# Mutational analysis of a minibinder against Gordonia lipoprotein LppV

Target, LppV (possibly a single domain): MSALLVVGVLVSGCSTVNQATFGPTEEVSAERIAELNGQLRELPSLEATLEEYRAMRASLAEHIEAIAPGVRFHSTMDPKDHYPDHRRSCSGEWLNTEGLSVDLAMWVSDVPIGEEAWPKAVAIVRTAARDRGIVHESAVKSVPGDREVRFSNSRNATIDLSSLKAAVLSVRTPCRLPEGPAVPTPPASQPRSPVTGES

Starting binder, 88 residues: DDDDDDDDSDWRRLYARRYMLDFFSDELGFEDPDSSEYQEIVELLDKGDFDGLLPVFEKVAKDGDLDEDEYRRRFEAVMQKAIELLQQ

Computed backbone of the complex, before any changes:
């Protein structure tokens, strides 16, 4: 007989420790999930939100390009590197709701955001984030030549800007209810003007 | 001490870093950038030291009293994808 059996009995507190959670959903009751789904019904749809966040990403890229020498965001074109928009389950307390979130396709710049431009780029992102209630700001990396800032909220929305030898702009929608079938029609107002990217 | 990184694909490093940090925040609820564990994760990712991430995951999961077997499977899947990104 090993001491592990005794330790296992002592850890019978596993049955009494239902969940000290960092955010898992095991403790979210069916009643709470129904309440959360009700809250989602009062918010814009996933499709409407996705259109808004695509426009925001385009606006962020345009404004950053205007103040950061040589920076030009584009999607990856290599099929191995291509990460299209990806629907995902919501996270945290929203995990088991009917909501979904979208990780938008990552935009990259082959030229990094220079140190003089970095605080201006962050201010541009902060303004867009604040306007959408995305107010948790984290300095993921804050070293000269290696910068990353993340804005997030409790509804899973994220805007992330990073710069090393390249720059990356990453956007995730908040948790929202899809309007219809899992394969929505593309939004009509997608095109980004080449003129705004040339200056 | 980043003396050996001449790889032109550092956007993949930035993406992998975000992808792994998203796991810790989204799945584990761990997103305090001022914590030593958060900064250790960032440093390990910058070095490409994925073996070193396992003890950090174990500590975070233990401190959160999580179902380690379930979350380990998820952690390993995310880590495998991050490694694949960096090896392209």
């Amino acid at each position: 007989m090993s001491a592990l059996l005794v330790v296992g009995v002592l850890v019978s507190g596993c049955s009494t420790v239902n969940q000290a959670t960092f955010g898992p959903t095991e403790e979210v009751s069916a009643e709470r999930i129904a309440e959360l789904n009700g809250q989602l019904r009062e918010l814009p749809s996933l499709e409407a939100t996705l259109e808004e966040y695509r426009a925001m990403r385009a606006s962020l890229a345009e404004h950053i390009e205007a103040i950061a020498p040589g920076v030009r965001f584009h999607s990856t074109m290599d099929p191995k590197d291509h990460y299209p928009d990806h629907r995902r389950s919501c996270s945290g307390e929203w995990l088991n709701t009917e909501g979904l979130s979208v990780d938008l396709a990552m935009w990259v710049s082959d030229v990094p955001i220079g140190e003089e431009a970095w605080p201006k780029a962050v201010a541009i992102v902060r303004t867009a984030a604040r306007d959408r209630g995305i107010v948790h700001e984290s300095a993921v990396k804050s070293v000269p030549g290696d910068r990353e800032v993340r804005f997030s909220n409790s509804r899973n929305a994220t805007i992330d800007l990073s710069s090393l030898k390249a720059a990356v702009l990453s956007v995730r929608t908040p948790c929202r209810l899809p309007e219809g079938p899992a394969v929505p029609t593309p939004p009509a107002s997608q095109p980004r003007s080449p003129v705004t990217g040339e200056s | 001490d980043d003396d050996d990184d001449d790889d032109d694909s550092d956007w993949r490093r930035l993406y992998a870093r975000r992808y792994m940090l998203d796991f810790f925040s989204d799945e584990l609820g761990f997103e305090d950038p001022d914590s030593s564990e958060y900064q250790e994760i960032v440093e390990l990712l910058d070095k490409g030291d994925f073996d070193g991430l396992l003890p950090v995951f174990e500590k975070v999961a233990k401190d959160g009293d999580l179902d380690e077997d379930e979350y380990r499977r998820r952690f390993e899947a995310v880590m495998q994808k991050a490694i694949e990104l960096l090896q392209q």

The site is formed mainly by the target's β-strands and adjoining loops, with binder helix 1 lying across it. Binder Trp11, Leu14 and Tyr15 cover a largely nonpolar patch that includes target Met106, Val108, Leu164 and Val168. Further along, the interface is charged: binder Arg17 pairs with target Asp146 and Glu148, while binder Asp22 and Asp26 meet a cluster of target arginines, Arg88, Arg150 and Arg172.

All structures and outcomes described here are computed rather than measured. Each round mutates the template, meaning the best design so far.

## Round 1: D7P/D22E/G29D

The predicted binding verdict on D7P/D22E/G29D: worsened. Binder Asp22 forms salt bridges with target Arg150 and Arg172. The longer Glu22 keeps only the latter and lies near the like-charged target Asp103, suggesting that reach matters as well as charge. The binder also shifts, with Asp29 meeting target Phe22 and Pro7 finding no stable partner, so no single mutation can be blamed.

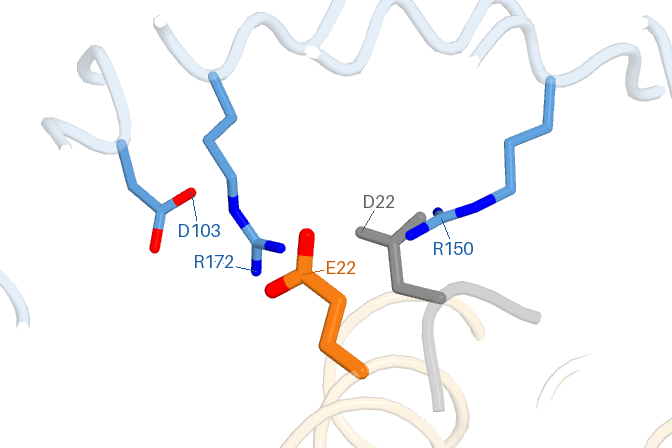
D22E beside target Asp103, Arg150 and Arg172, with the old side chain gray, the new one orange and target residues blue. Here and below, any dashes link polar atoms that lie close in one sampled model; the discussion ignores those that don't recur across predictions.

## Round 2: D10S/S35E

If the binder undergoes D10S/S35E, the complex is predicted to form more readily. In helix 1, Asp10 merely rests against target Lys165, whereas Ser10 hydrogen-bonds to the backbone of target Lys165 and Ala166. A small hydroxyl side chain plausibly suits this loop better than a carboxylate. Position 35, in helix 2, makes no stable contact before or after, although its contribution cannot be excluded. This design becomes the template.

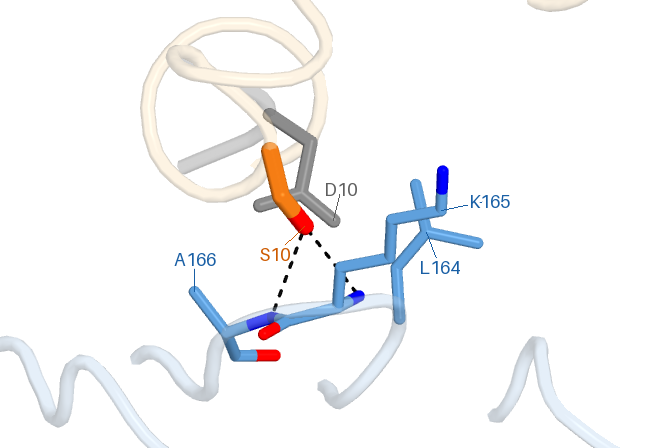
D10S beside target Leu164, Lys165 and Ala166.

## Round 3: L14F/Y38L/V42A

Introduced into the template, L14F/Y38L/V42A is a large setback for predicted binding. Binder Leu14 fits against target Ser162, Ser163, Leu164 and Val168. Phe14 keeps only Val168 of these and reaches toward target Met106, Glu148, Asp160 and Ser170. The binder moves, breaking the salt bridges from its Arg17 to target Asp146 and from its Asp22 to target Arg150. In helix 2, Leu38 meets target Val140 and Arg150, while position 42 stays marginal.

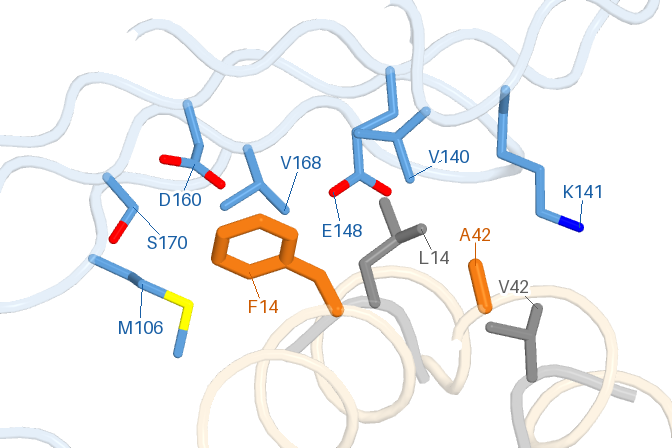
L14F and V42A with target residues including Met106, Val140, Glu148 and Val168.

## Round 4: L14F/Q39T

The computed verdict on L14F/Q39T: much worsened. Phe14 again leaves target Ser162 through Leu164, and the displaced binder loses contacts including that of Trp11 with target Thr76. Binder position 39 only grazes the target as either residue. The bulky ring, common to this round and the previous one, is the likelier cause.

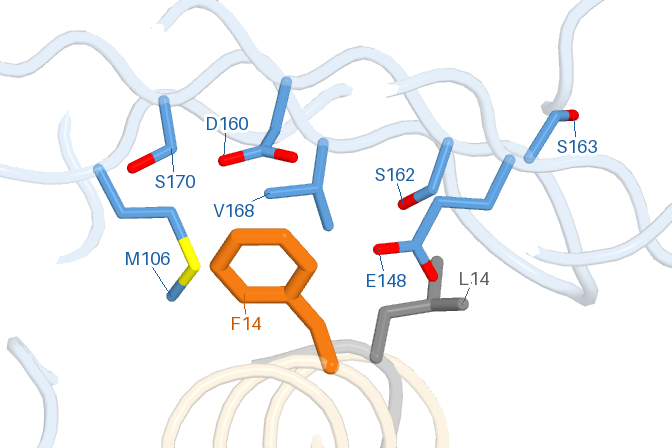
L14F with target residues including Met106, Glu148, Ser162 and Val168.

## Round 5: D4V/D7P/R13L

With D4V/D7P/R13L, the complex is expected to form more readily. In the binder's N-terminal loop, Val4 gains a nonpolar contact with target Leu164 that Asp4 lacks. Pro7 rests on target Asp110, whereas Asp7 only brushes target Lys165. Position 13 remains at the edge of target Leu164. As the binder resettles, its Leu21 reaches target Val140 and its Asp32 reaches target His136.

Added packing may explain the gain, but no mutation is isolated, and D7P also appears in the unfavorable round 1. All three mutations pass into the template.

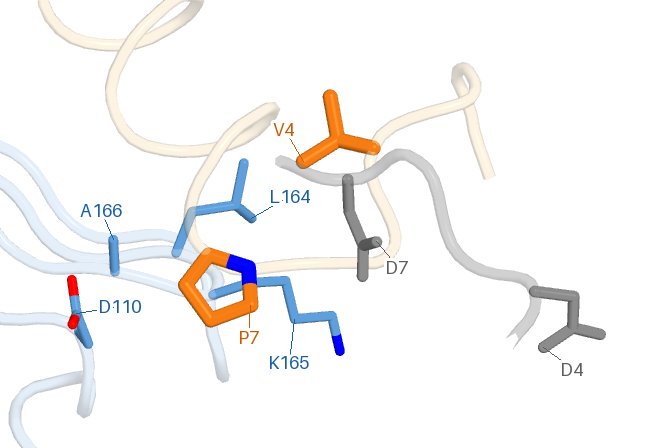
D7P and D4V near target Asp110, Leu164, Lys165 and Ala166, with the old binder laid onto the new pose.

## Round 6: P33K/F57M

In this binder, P33K/F57M is a roughly neutral change for predicted binding. Loop residue Pro33 lies against target His136, which Lys33 hardly reaches, so that contact appears dispensable. Position 57, in helix 3, has no lasting target contact in either form. The template is retained.

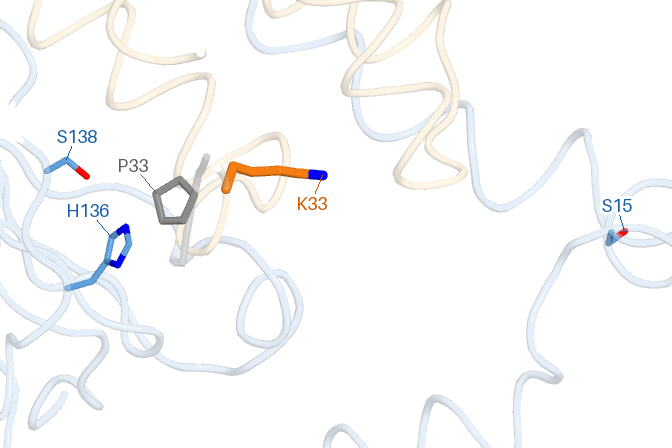
P33K with target Ser15, His136 and Ser138.

## Round 7: W11Y/E35M

The predicted verdict on W11Y/E35M: much worsened. Binder Trp11 spans target Thr76, Asp81, Tyr83, Met106 and Val108. The smaller Tyr11 adds a hydrogen bond to Asp81 but gives up Tyr83 and Met106. Binder Glu35, which in the current template touches target Ser138 and hydrogen-bonds to the target Ala139 backbone, loses both interactions as methionine. Reduced aromatic coverage is a plausible cause, though either mutation could contribute.

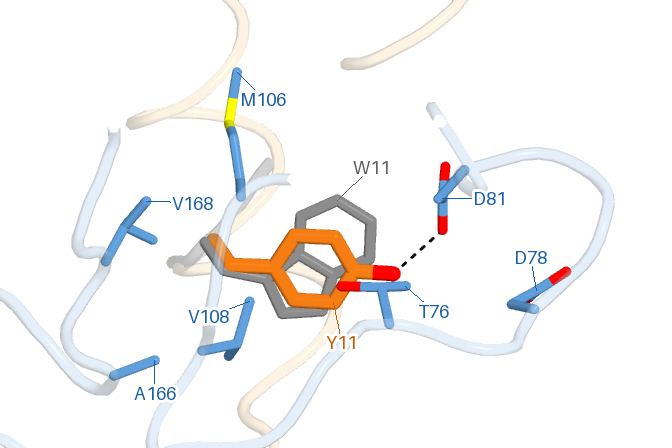
W11Y with target residues including Thr76, Asp81, Met106 and Val108.

## Round 8: D6T/L14F/D32N

If the template undergoes D6T/L14F/D32N, the complex is predicted to form far less readily. Phe14 loses target Ser163 and Leu164, and binder Asp26 separates from target Arg172. A new hydrogen bond from Asn32 to target His136 does not compensate, and position 6 stays peripheral. Phe14 again accompanies a shifted binder, strengthening the inference that it fits poorly.

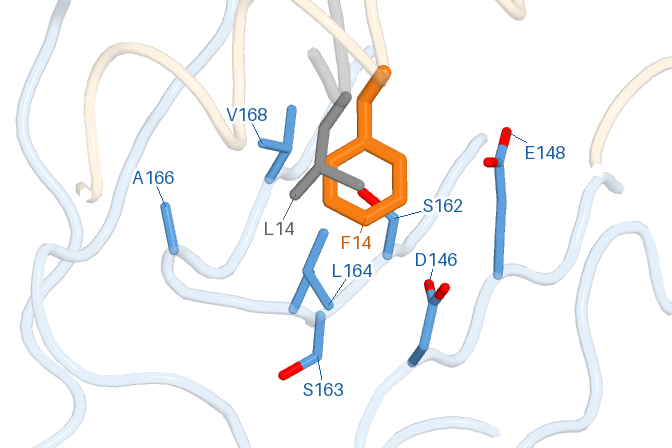
L14F with target residues including Glu148, Ser162, Leu164 and Val168.

## Round 9: D6G/E31L

Introduced together, D6G/E31L is a major setback for modelled binding. Both sites lie in binder loops: Gly6, like Asp6, skims target Lys165, and Leu31 gains only a glancing contact with target Asn18. Elsewhere, helix 2 loses packing against target Val140 and Arg150. The contacts of the mutated residues do not explain so large an effect.

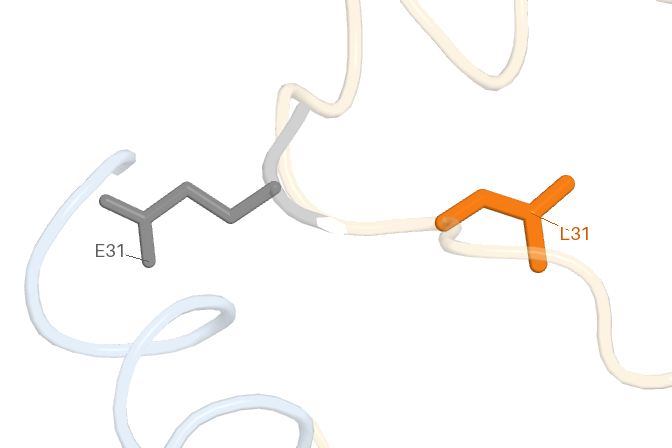
E31L, with the old binder laid onto the new pose and no target residue near enough to draw.

## Round 10: D6G/S25W

The computed verdict on D6G/S25W: much worsened. In helix 1, Ser25 scarcely reaches target Arg150, whereas Trp25 lies against both it and target His136. The binder shifts, however, and its Glu35 and Gln39 lose contacts along target Ser138 to Val140. The indole may displace helix 2, but D6G, shared with round 9, could equally be responsible.

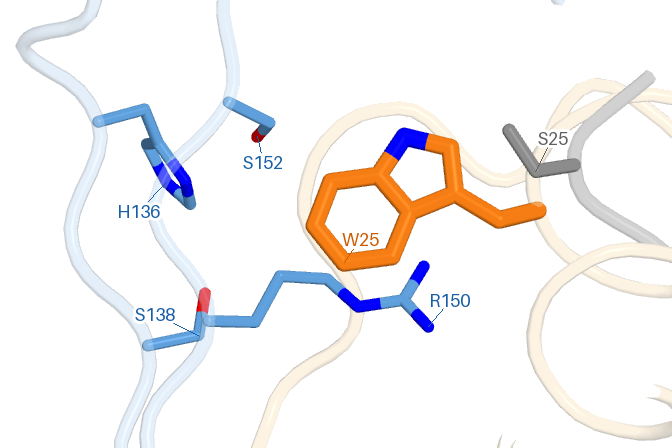
S25W with target His136, Ser138, Arg150 and Ser152.

## Round 11: L14G/D22L/E31K

With L14G/D22L/E31K, the complex is expected to form far less readily. The binder cannot be placed reliably, so its new contacts are unknown. Gly14 removes the side chain that fits against target Leu164 and Val168, and Leu22 removes the charge that pairs with target Arg150 and Arg172. Either loss seems more consequential than reversing the charge of binder Glu31, which has no stable partner.

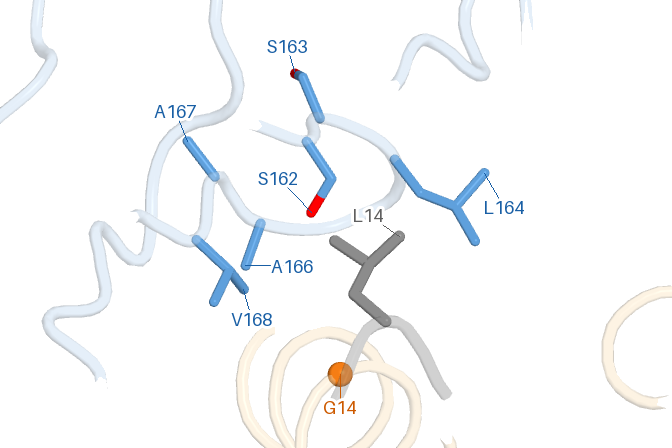
L14G with target residues including Ser162, Ser163, Leu164 and Val168.

## Round 12: R18K/L21E/D22I

Introduced into helix 1, R18K/L21E/D22I is a severe setback for predicted binding. In the template, Arg18 lies on target Ser170, Leu21 covers target Val140 and Asp22 engages the target arginines. No trustworthy arrangement emerges for the mutant. Placing charge at a nonpolar contact while removing it from a salt bridge probably mismatches both surfaces.

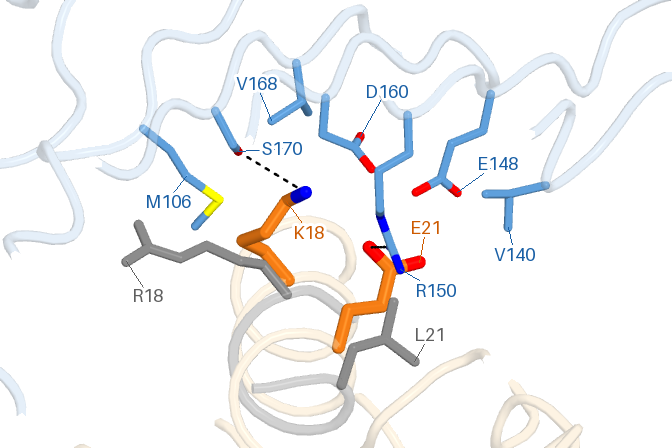
R18K and L21E with target residues including Val140, Arg150, Asp160 and Ser170.

## Round 13: E35R/L66Y

The predicted verdict on E35R/L66Y: worsened. Arg35 lacks the contacts of Glu35 with target Ser138 and Ala139, and nearby binder Asp32, Tyr38 and Gln39 also lose interactions. Loop position 66 has no lasting target contact in either form, which points tentatively to the arginine.

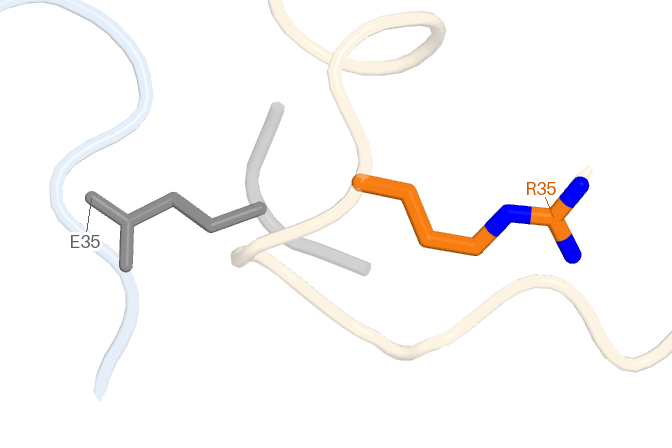
E35R, with the old binder laid onto the new pose and no target residue within drawing range.

## Round 14: S10K/D32L

If the binder undergoes S10K/D32L, the complex is predicted to form far less readily. Lys10 hydrogen-bonds to the backbone of target Asp110 in place of serine's bonds to target Lys165 and Ala166, and binder Val4 and Pro7 lose their packing. Leu32 preserves the contact with target His136. The long lysine therefore seems the likelier source of the disruption.

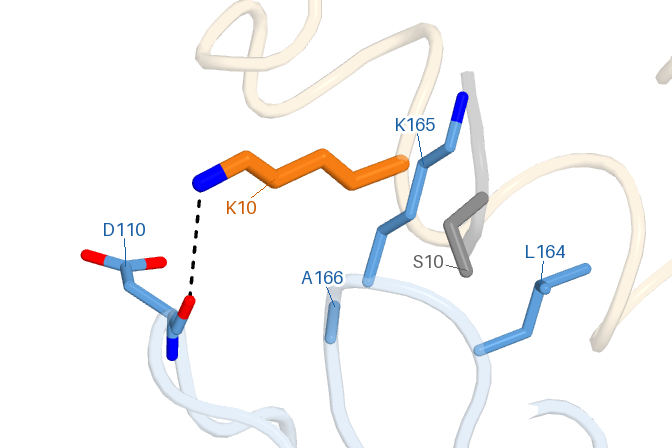
S10K with target Asp110, Leu164, Lys165 and Ala166.

## Round 15: L14I/E35V/D67K

Introduced into the template, L14I/E35V/D67K is about neutral for modelled binding. Ile14 keeps target Ser162 and Val168 but not Ser163 or Leu164. Val35 loses the glutamate's contacts, and loop position 67 remains unengaged. Binder Arg18 gains salt bridges to target Glu148 and Asp160, perhaps offsetting these losses and that of binder Arg17's bridge to Glu148. The Glu35 contacts thus appear nonessential, so their loss alone may not explain rounds 7 and 13. The template is unchanged.

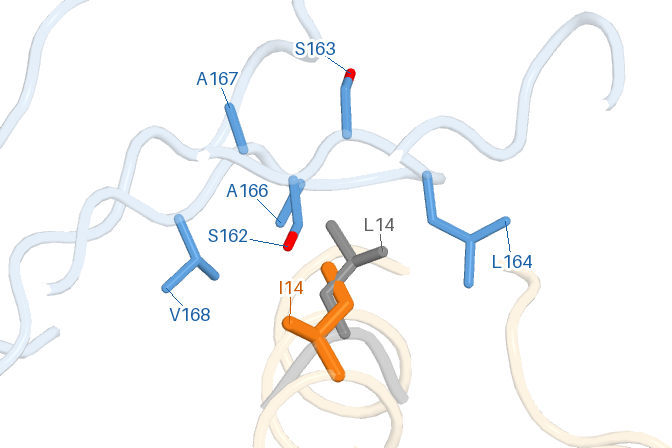
L14I with target residues including Ser162, Ser163, Leu164 and Val168.

## Round 16: D6N/R17Q/L28Q

The computed verdict on D6N/R17Q/L28Q: much worsened. The binder's placement becomes uncertain. Neutral Gln17 cannot reproduce the salt bridges of Arg17 with target Asp146 and Glu148, which offers the most direct explanation. Binder Asp6 and Leu28 have little or no target contact, but indirect effects of replacing them remain possible.

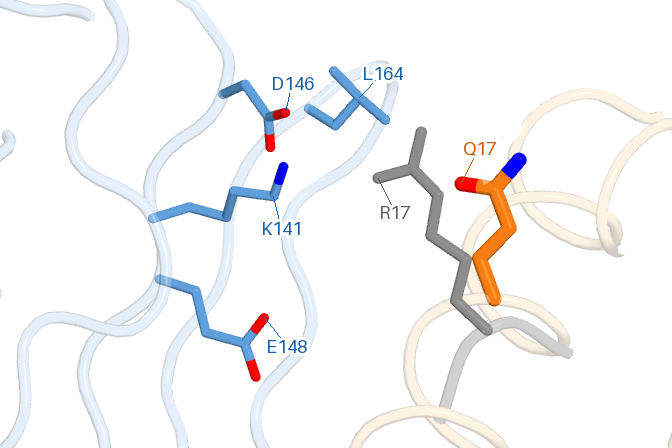
R17Q with target Lys141, Asp146, Glu148 and Leu164.

## Final design and target preferences

The best design is the round 5 template, D4V/D7P/D10S/R13L/S35E. It is predicted to bind far better than the starting binder, with a confidently modelled interface.

Final binder: DDDVDDPDSSWRLLYARRYMLDFFSDELGFEDPDESEYQEIVELLDKGDFDGLLPVFEKVAKDGDLDEDEYRRRFEAVMQKAIELLQQ

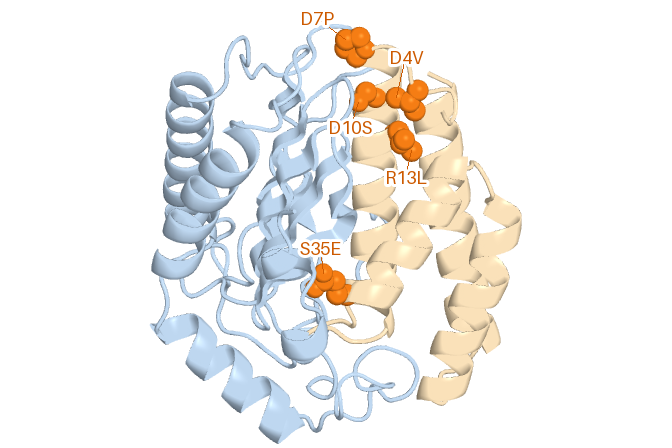
The final complex, with the target pale blue, the binder pale orange and side chains that differ from the start as orange spheres.

The predictions favor an interface carried by binder helix 1. They prefer a small hydrogen-bonding residue at position 10, a broad tryptophan at 11 and a branched aliphatic residue at 14. On the charged surface, they favor Arg17 opposite target Asp146 and Glu148, and aspartates at 22 and 26 opposite the target arginines. Support comes from binder Val4 and Pro7 at one end, and from binder Leu21, Tyr38, Gln39 and Val42 around target Val140.

The predictions disfavor designs with phenylalanine or glycine at binder position 14, lysine at 10, tyrosine at 11, tryptophan at 25, arginine at 35, or lost charge at 17 or 22. Every design replacing binder Asp6 also fares poorly, although its contacts do not show why. Because mutations are always tested in combination, each of these preferences remains an inference.